Student: A leucine in a target loop sits surrounded by nanobody side chains. The target is a bacterial thioredoxin family protein: MLKIQVVGSGCPSCQKLEAVCREIVSENQMEAEIEKITDFHQFADLGILLTPGLLINGKVASMGKIPVKATIKSWLDAANQ

The starting nanobody, numbered sequentially along its chain, is: EVQLVESGGGLVQPGGSLTLSCAASGFTYTPRYMAWYRQAPGKKRELVAGISIDGRTDYMDSVKGRFTISRDNAKNSVYLQMNSLRAEDTAVYYCATFEGFSDGGYSGGTTTILWGQGTLVTVSS

The predicted pose of the binder on its target:
């Protein structure tokens, strides 16, 4: 099961990133858990310096931007091996 | 060896201002992400402000409008201008960057932040 964490304060970019991740999971029928993390005290432990942050299986995939949907899917496919 | 060195902390009255500086040395590239965290006594570190190599910024809600993060990529330096300081801003302020060169790729590895030694800011009358 994939673990997808979207890190941020709930800003529009953070909401968009979460929505893109949910879209990919639904369209590809992936077994995944998507979690929003808004507690700033957790960001240091997660390695996030800018929001929105994206972690896949506990590893930082991106921060400070919304990656292209196809790129996120490629990362999820690699993590779901 | 790579290092982050903070400076500019001190004692200031409520309503006052301070400018924190962080110099990054030993890097063979311009760090893509730099940030300020802070830790008050008995509390966990919290993200205060972050800035990307292209100048995009993010701030915690309680400091928006009062603090400004900036960077000088030629000097690998990041700054925090703190205005309208309050007692709750009292903390050790840490400069941080992500050790690595990956920019938005899923490369694996550890999520490790490189920390400076910290600079103390005390807001008290």
């Amino acid at each position: 099961m994939l673990k997808i964490q979207v890190v941020g304060s709930g800003c529009p970019s953070c909401q968009k990133l979460e929505a893109v991740c949910r879209e990919i999971v639904s369209e590809n029928q992936m077994e995944a858990e998507i979690e929003k993390i808004t507690d700033f005290h957790q960001f240091a432990d997660l390695g996030i310096l800018l929001t929105p942050g994206l972690l896949i299986n506990g590893k930082v995939a991106s921060m400070g931007k919304i990656p292209v949907k196809a790129t996120i899917k490629s990362w999820l496919d690699a993590a779901n091996q | 060896e790579v290092q982050l060195v903070e400076s500019g902390g001190g004692l200031v009255q409520p309503g006052g201002s301070l400018t924190l500086s962080c110099a990054a040395s030993g890097f063979t590239y311009t760090p893509r992400y730099m940030a300020w965290y802070r830790q008050a006594p008995g509390k966990k570190r919290e993200l205060v402000a972050g800035i990307s190599i292209d100048g995009r910024t993010d701030y915690m809600d309680s400091v928006k409008g009062r603090f400004t993060i900036s960077r000088d990529n030629a000097k690998n330096s990041v700054y925090l201008q703190m205005n309208s300081l309050r007692a709750e801003d009292t903390a050790v302020y840490y400069c941080a960057t992500f050790e690595g060169f990956s920019d938005g790729g899923y490369s694996g590895g550890t999520t490790t932040i490189l920390w400076g030694q910290g600079t103390l800011v005390t807001v008290s009358s």

What meets that leucine?

Tutor: Target Leu49 touches binder Tyr33, Ala35, Leu47, Phe98 and Ile113. All structures and binding effects here are computed, and none is measured.

Student: The first round is D58H. In CDR2, Asp58 hydrogen-bonds to the side chain and backbone of target Thr51.

Tutor: It underperforms in silico, so the starting design remains the current lead. No reliable pose emerges, which leaves the cause uncertain.

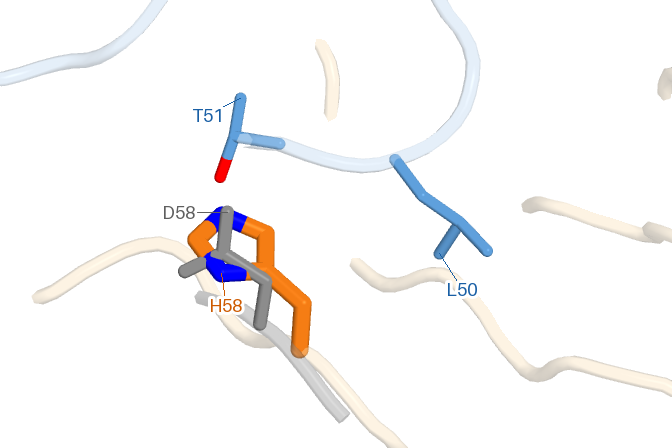
D58H beside target Leu50 and Thr51, with the old side chain gray, the new one orange and target residues blue. In every panel, a dashed line is a polar contact in that particular model; the text counts only contacts that most of the models share.

Student: What about Y33V in CDR1? Tyr33 touches target Leu49 and Met63, and hydrogen-bonds to the latter's backbone.

Tutor: The mutation is predicted to be neutral and is not kept. Valine loses that bond but touches both residues plus target Leu50, so nonpolar contact may suffice.

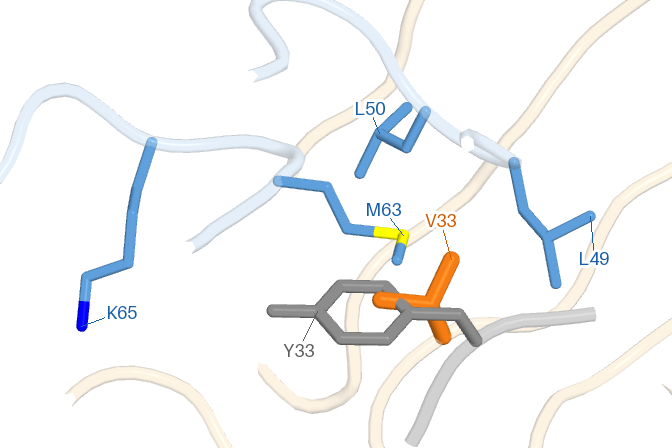
Y33V with target Leu49, Leu50 and Met63.

Student: F98D replaces a CDR3 ring lying against target Leu49 and Met63.

Tutor: It is predicted to be beneficial and becomes the current lead. Aspartate only grazes Leu49, while binder Glu46 and Phe101 gain contacts with target Phe40 and Ser62, respectively. Removing the ring may let the interface settle differently.

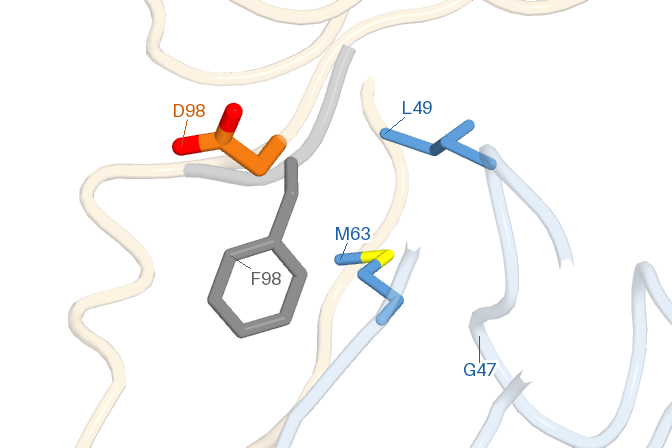
F98D with target Gly47, Leu49 and Met63.

Student: And D103E? In CDR3, Asp103 forms a salt bridge with target Lys65.

Tutor: The predicted effect is neutral, so aspartate stays. The longer glutamate keeps the bridge and reaches target Trp75, without evident benefit.

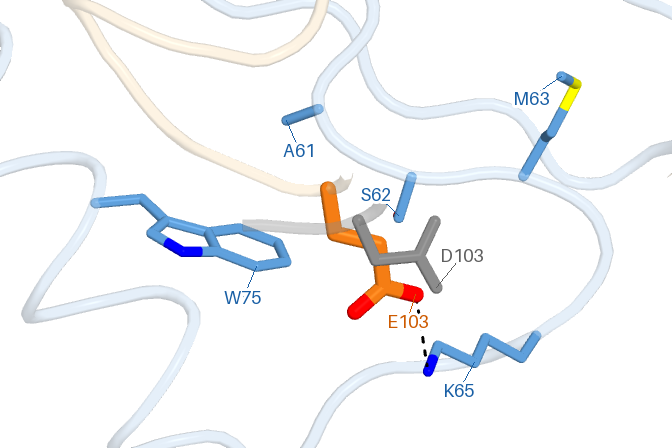
D103E with target Lys65 and Trp75.

Student: T111N changes a CDR3 threonine resting on target Val60.

Tutor: This is predicted to strengthen binding and is carried forward. Asparagine hydrogen-bonds to the target backbone at Leu46, Gly58 and Val60. Its amide, both donor and acceptor, plausibly suits that exposed backbone.

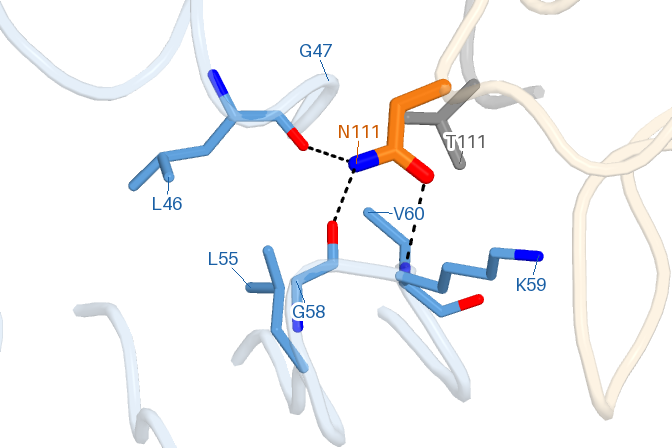
T111N with target Leu46, Gly58 and Val60.

Student: Next come R56S, D58L and N111D together. Arg56 bonds to the backbone of target Gly64, Asp58 to target Thr51, and Asn111 as just described.

Tutor: The set is predicted to be severely damaging and is dropped. It yields no trustworthy pose. Altering several hydrogen-bonding groups may be responsible, but none can be singled out.

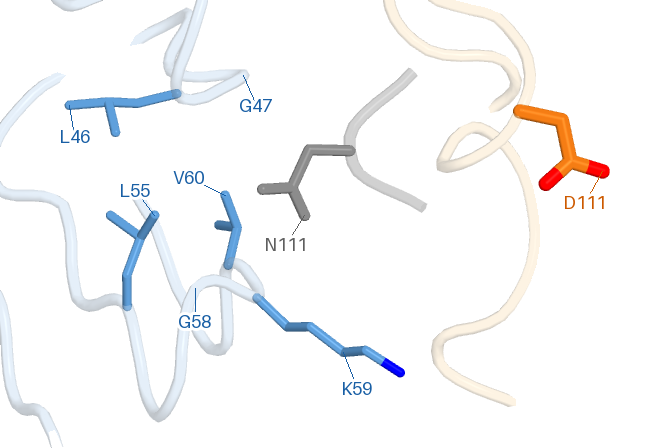
N111D laid onto the earlier pose, near target Leu46, Gly58 and Val60.

Student: What of A35Y, F101M and D103L? Ala35 touches target Leu49, Phe101 lies along target Val60 to Met63, and Asp103 meets target Lys65 and Trp75.

Tutor: This variant greatly underperforms in silico and is discarded. Its placement is unresolved. Leucine cannot form the salt bridge and tyrosine may crowd Leu49, though both explanations are conjecture.

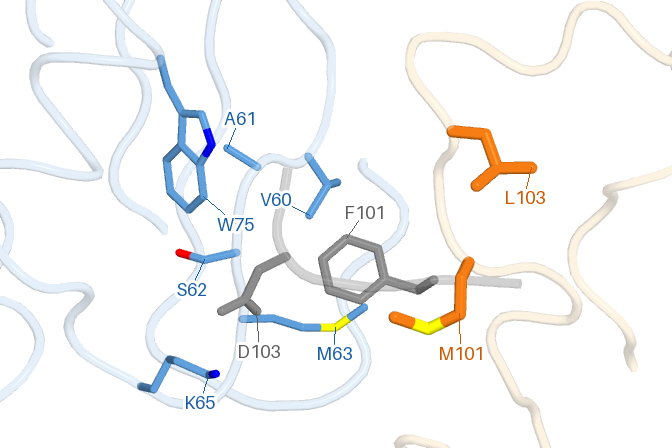
F101M and D103L laid onto the earlier pose, near target Val60, Met63, Lys65 and Trp75.

Student: Another round combines R56G, F101Y and S107A. Arg56 bonds to target Gly64, Phe101 covers that same strand, and Ser107 has no stable partner.

Tutor: Together they are predicted to weaken binding, so the current lead stands. Gly56 merely brushes target Leu50, while Tyr101 and Ala107 make no lasting contact. Losing either the bond or the ring's packing could matter.

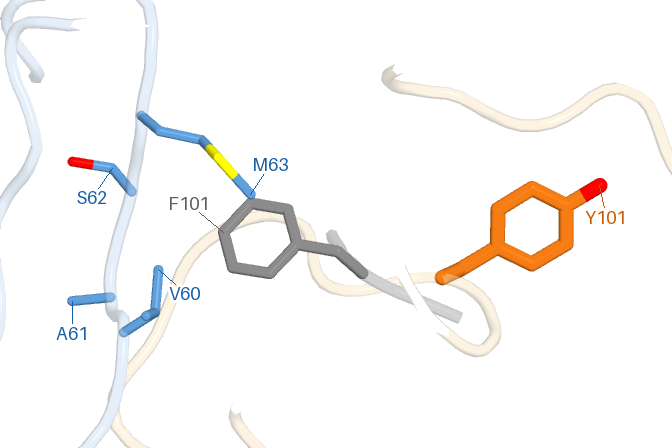
F101Y with target Val60 through Met63.

Student: D103E returns, with Asp103 now touching target Trp75 as well as Lys65.

Tutor: Again it is predicted to be neutral and is left out. Glutamate preserves both contacts, suggesting that either acid serves.

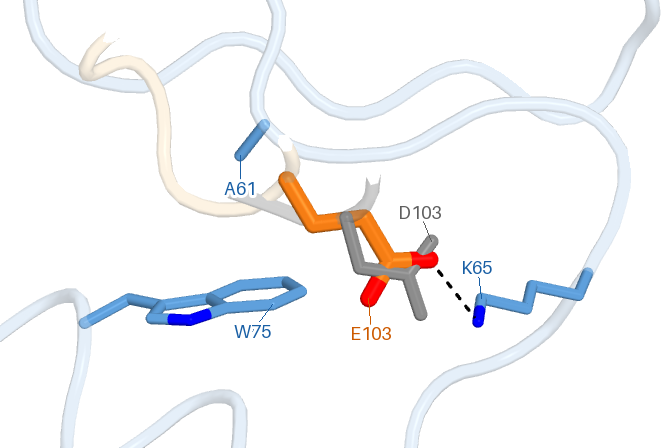
D103E with target Ala61, Lys65 and Trp75.

Student: How about G109N, at a CDR3 glycine that grazes target Lys59?

Tutor: It is predicted to be tolerated, without gain, and glycine stays. Asparagine bonds to the backbone of target Val60, perhaps offset by lost contacts with target His41, Ala61 and Trp75.

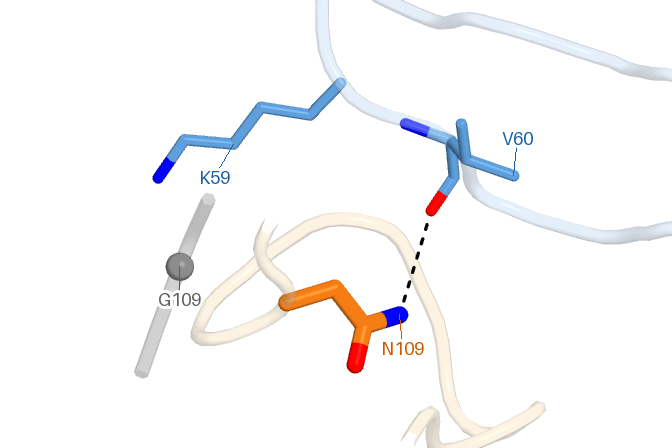
G109N with target Lys59 and Val60.

Student: N111Y replaces the amide bonded to target Leu46, Gly58 and Val60.

Tutor: It comes out level in silico, and asparagine remains. Tyrosine instead bonds to the backbone of target Gly47 and touches target Met63, apparently an even trade.

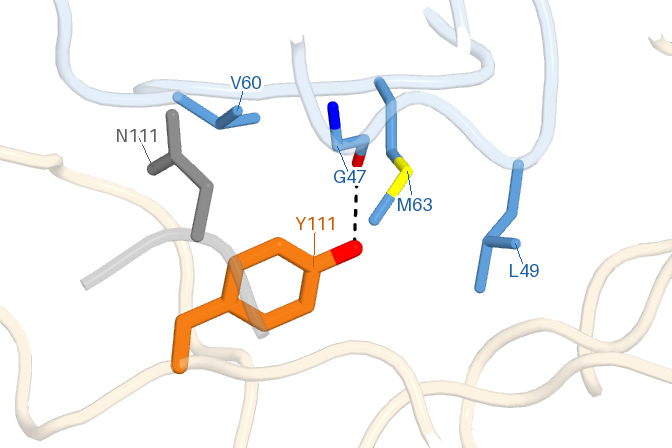
N111Y with target Gly47, Val60 and Met63, the old binder laid onto the new pose.

Student: Now R32S, Y33H and D103E. Arg32 has no steady partner, Tyr33 meets target Leu49, Leu50 and Met63, and Asp103 meets target Lys65 and Trp75.

Tutor: The trio outperforms by a wide margin in silico and becomes the current lead. His33 keeps the packing without tyrosine's backbone bond, Glu103 keeps its partners, and Ser32 has none. Binder Arg56 and Asp58 gain bonds to the target backbone at Met63 and Thr51, respectively. CDR2 may be seated better, but no single mutation earns the credit.

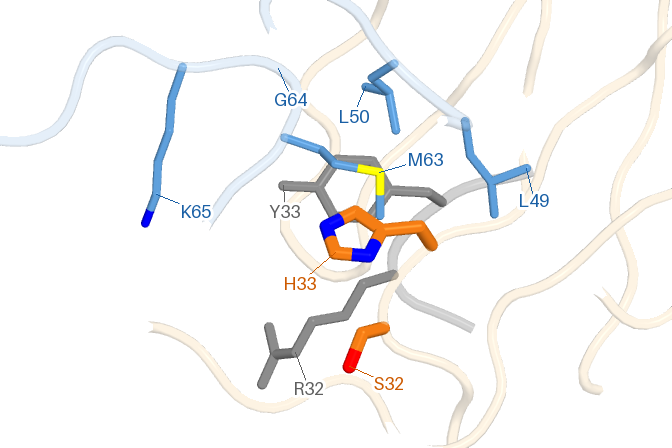
Y33H and R32S with target Leu49, Leu50 and Met63.

Student: T97W enlarges a CDR3 residue that scarcely reaches target Leu49.

Tutor: It is predicted to be strongly deleterious and is rejected. Tryptophan still only skims Leu49, while binder His33 loses that contact and Arg56 its bond to target Met63. The bulk probably displaces its neighbors.

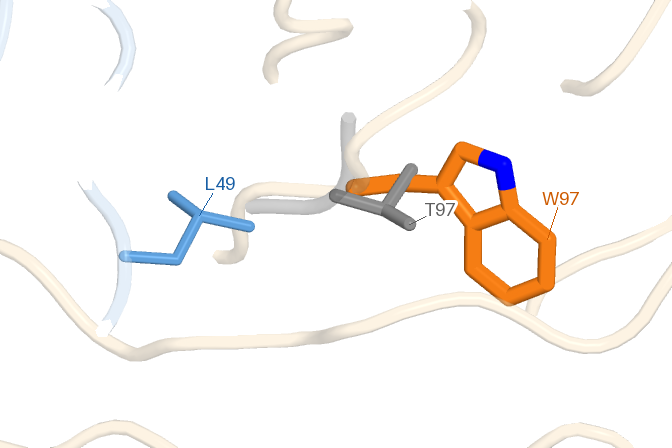
T97W with target Leu49.

Student: G50A adds a methyl in CDR2, where Gly50 lightly contacts target Leu49 and Leu50.

Tutor: Binding is predicted to weaken sharply, so glycine stays. Alanine presses against Leu50, but binder Tyr37 loses its bonds to the target backbone at Ala44 and Ile48, and binder Leu47 leaves Leu49. Even a methyl seems to wedge the surfaces apart.

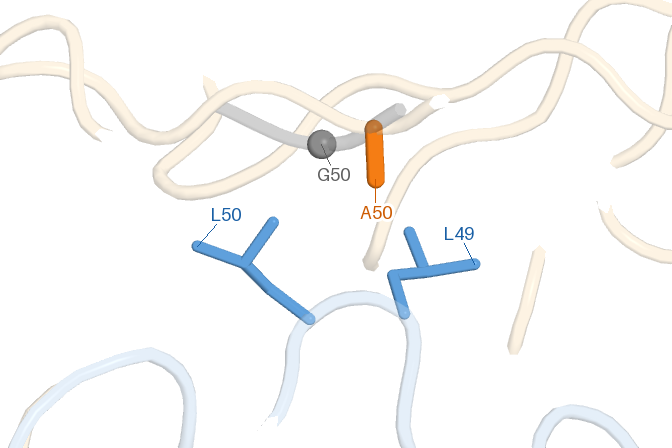
G50A with target Leu49 and Leu50.

Student: H33Y, E103D and N111T restore starting residues. His33 touches target Leu49, Leu50 and Met63, Glu103 target Lys65 and Trp75, and Asn111 now only target Val60.

Tutor: The reversal heavily underperforms in silico and is not adopted. Those contacts survive, and Tyr33 regains its bond, but binder Arg56 and Asp58 lose their recently gained backbone bonds. That again suggests CDR2 seating matters.

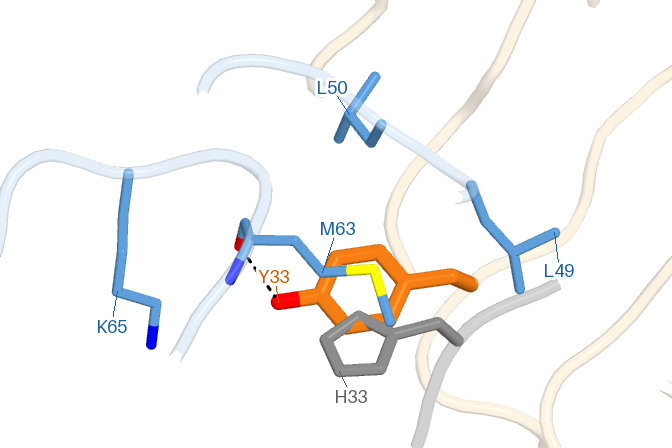
H33Y with target Leu49, Leu50 and Met63.

Student: What does D58H do on the current lead? Asp58 touches target Leu50 and bonds to Thr51.

Tutor: Here it is predicted to be neutral, and aspartate is retained. Histidine keeps Leu50 and the bond to the Thr51 side chain, losing the backbone bond. Given the first round, its acceptability seems to depend on the surrounding sequence.

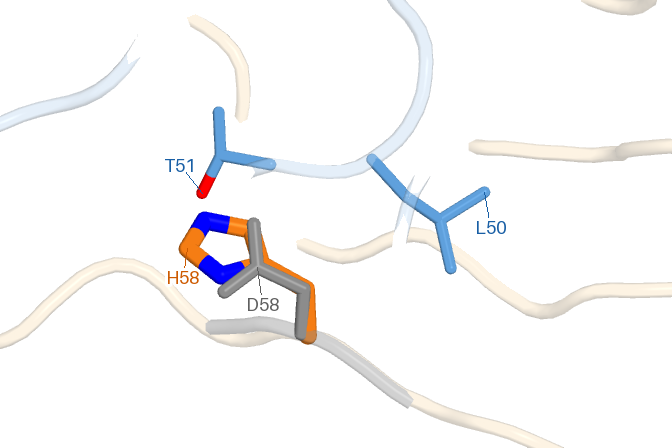
D58H with target Leu50 and Thr51.

Student: Consider D98V, F101Y and N111T. Asp98 now rests on target Leu49, Phe101 on target Val60 to Ser62, and Asn111 on Val60.

Tutor: The combination is predicted to be deleterious and is set aside. Val98 and Thr111 keep those partners, Tyr101 trades target Ala61 for Met63, and binder His33 loses Leu49. These shifts do not clearly explain the result.

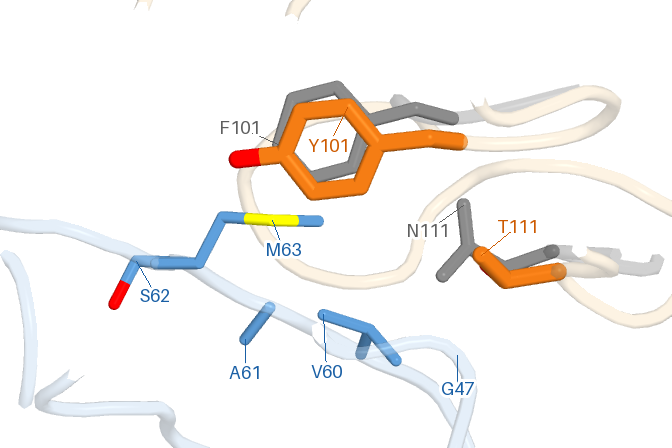
F101Y and N111T with target Val60 through Met63.

Student: And E103W, G105Y and I113H? Glu103 meets target Lys65 and Trp75, Gly105 skims target Lys59 to Ala61, and Ile113 touches target Ala44, Gly47 and Leu49.

Tutor: They are predicted to be highly damaging and are not kept. Trp103 has no stable contact, Tyr105 hardly reaches Lys59, and His113 loses Ala44 while bonding to the Gly47 backbone. The missing salt bridge is one plausible cause.

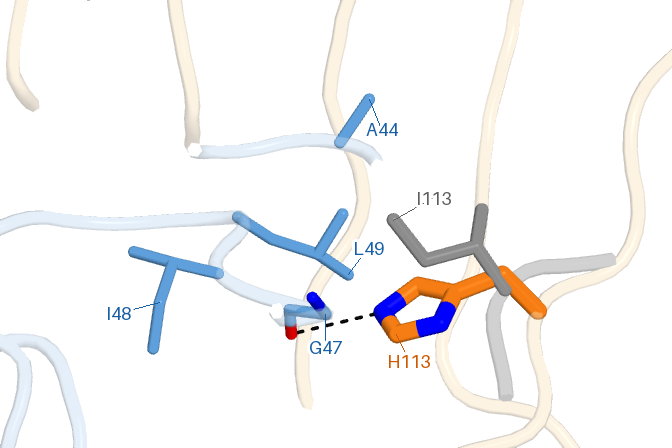
I113H with target Ala44, Gly47 and Leu49.

Student: G50E changes the glycine lying just within reach of target Leu49 and Leu50.

Tutor: It underperforms drastically in silico, leaving the current lead unchanged. There is no dependable pose. As with alanine, space is probably lacking, and burying a charge beside leucines would add to the cost.

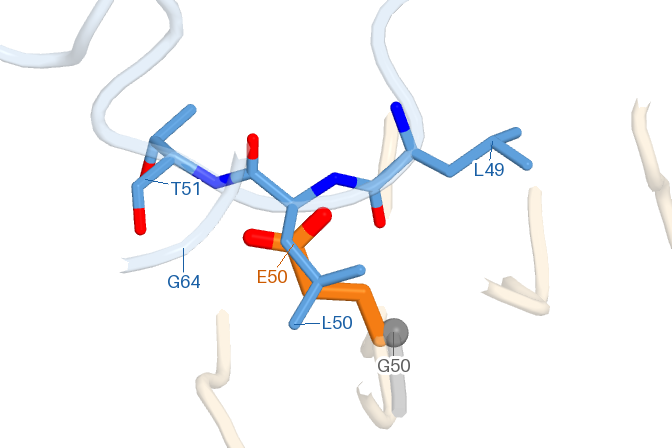
G50E laid onto the earlier pose, near target Leu49 and Leu50.

Student: Which design is best overall?

Tutor: The one carrying R32S, Y33H, F98D, D103E and T111N: EVQLVESGGGLVQPGGSLTLSCAASGFTYTPSHMAWYRQAPGKKRELVAGISIDGRTDYMDSVKGRFTISRDNAKNSVYLQMNSLRAEDTAVYYCATDEGFSEGGYSGGTNTILWGQGTLVTVSS

It far outperforms the start in silico, with a confidently predicted interface.

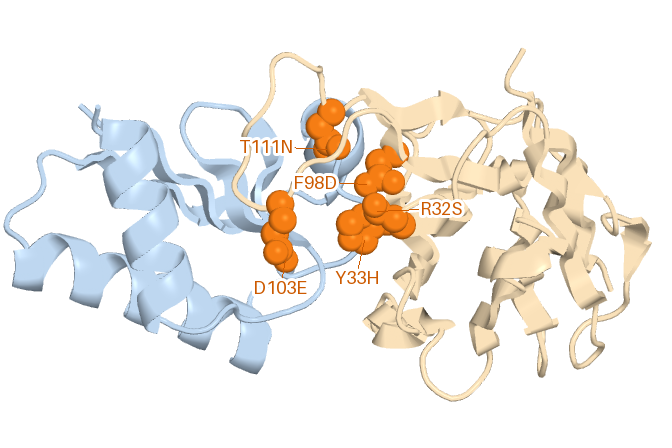
The final complex, with the target pale blue, the binder pale orange and side chains differing from the start as orange spheres.

Student: So what does this target want from a binder?

Tutor: The predictions favor close packing around target Leu49 from binder His33, Ala35, Leu47 and Ile113, with aspartate preferred to phenylalanine at 98. They favor hydrogen bonds to the target backbone from binder Tyr37, Arg56 and Asp58. In CDR3, they favor phenylalanine at 101 along the target strand, an acid at 103 for target Lys65, and asparagine at 111, where tyrosine is also tolerated. They disfavor adding a side chain at binder Gly50 or tryptophan at 97. Replacing Arg56, Phe101 or the acid at 103 also looks costly, though that evidence comes only from combined mutations.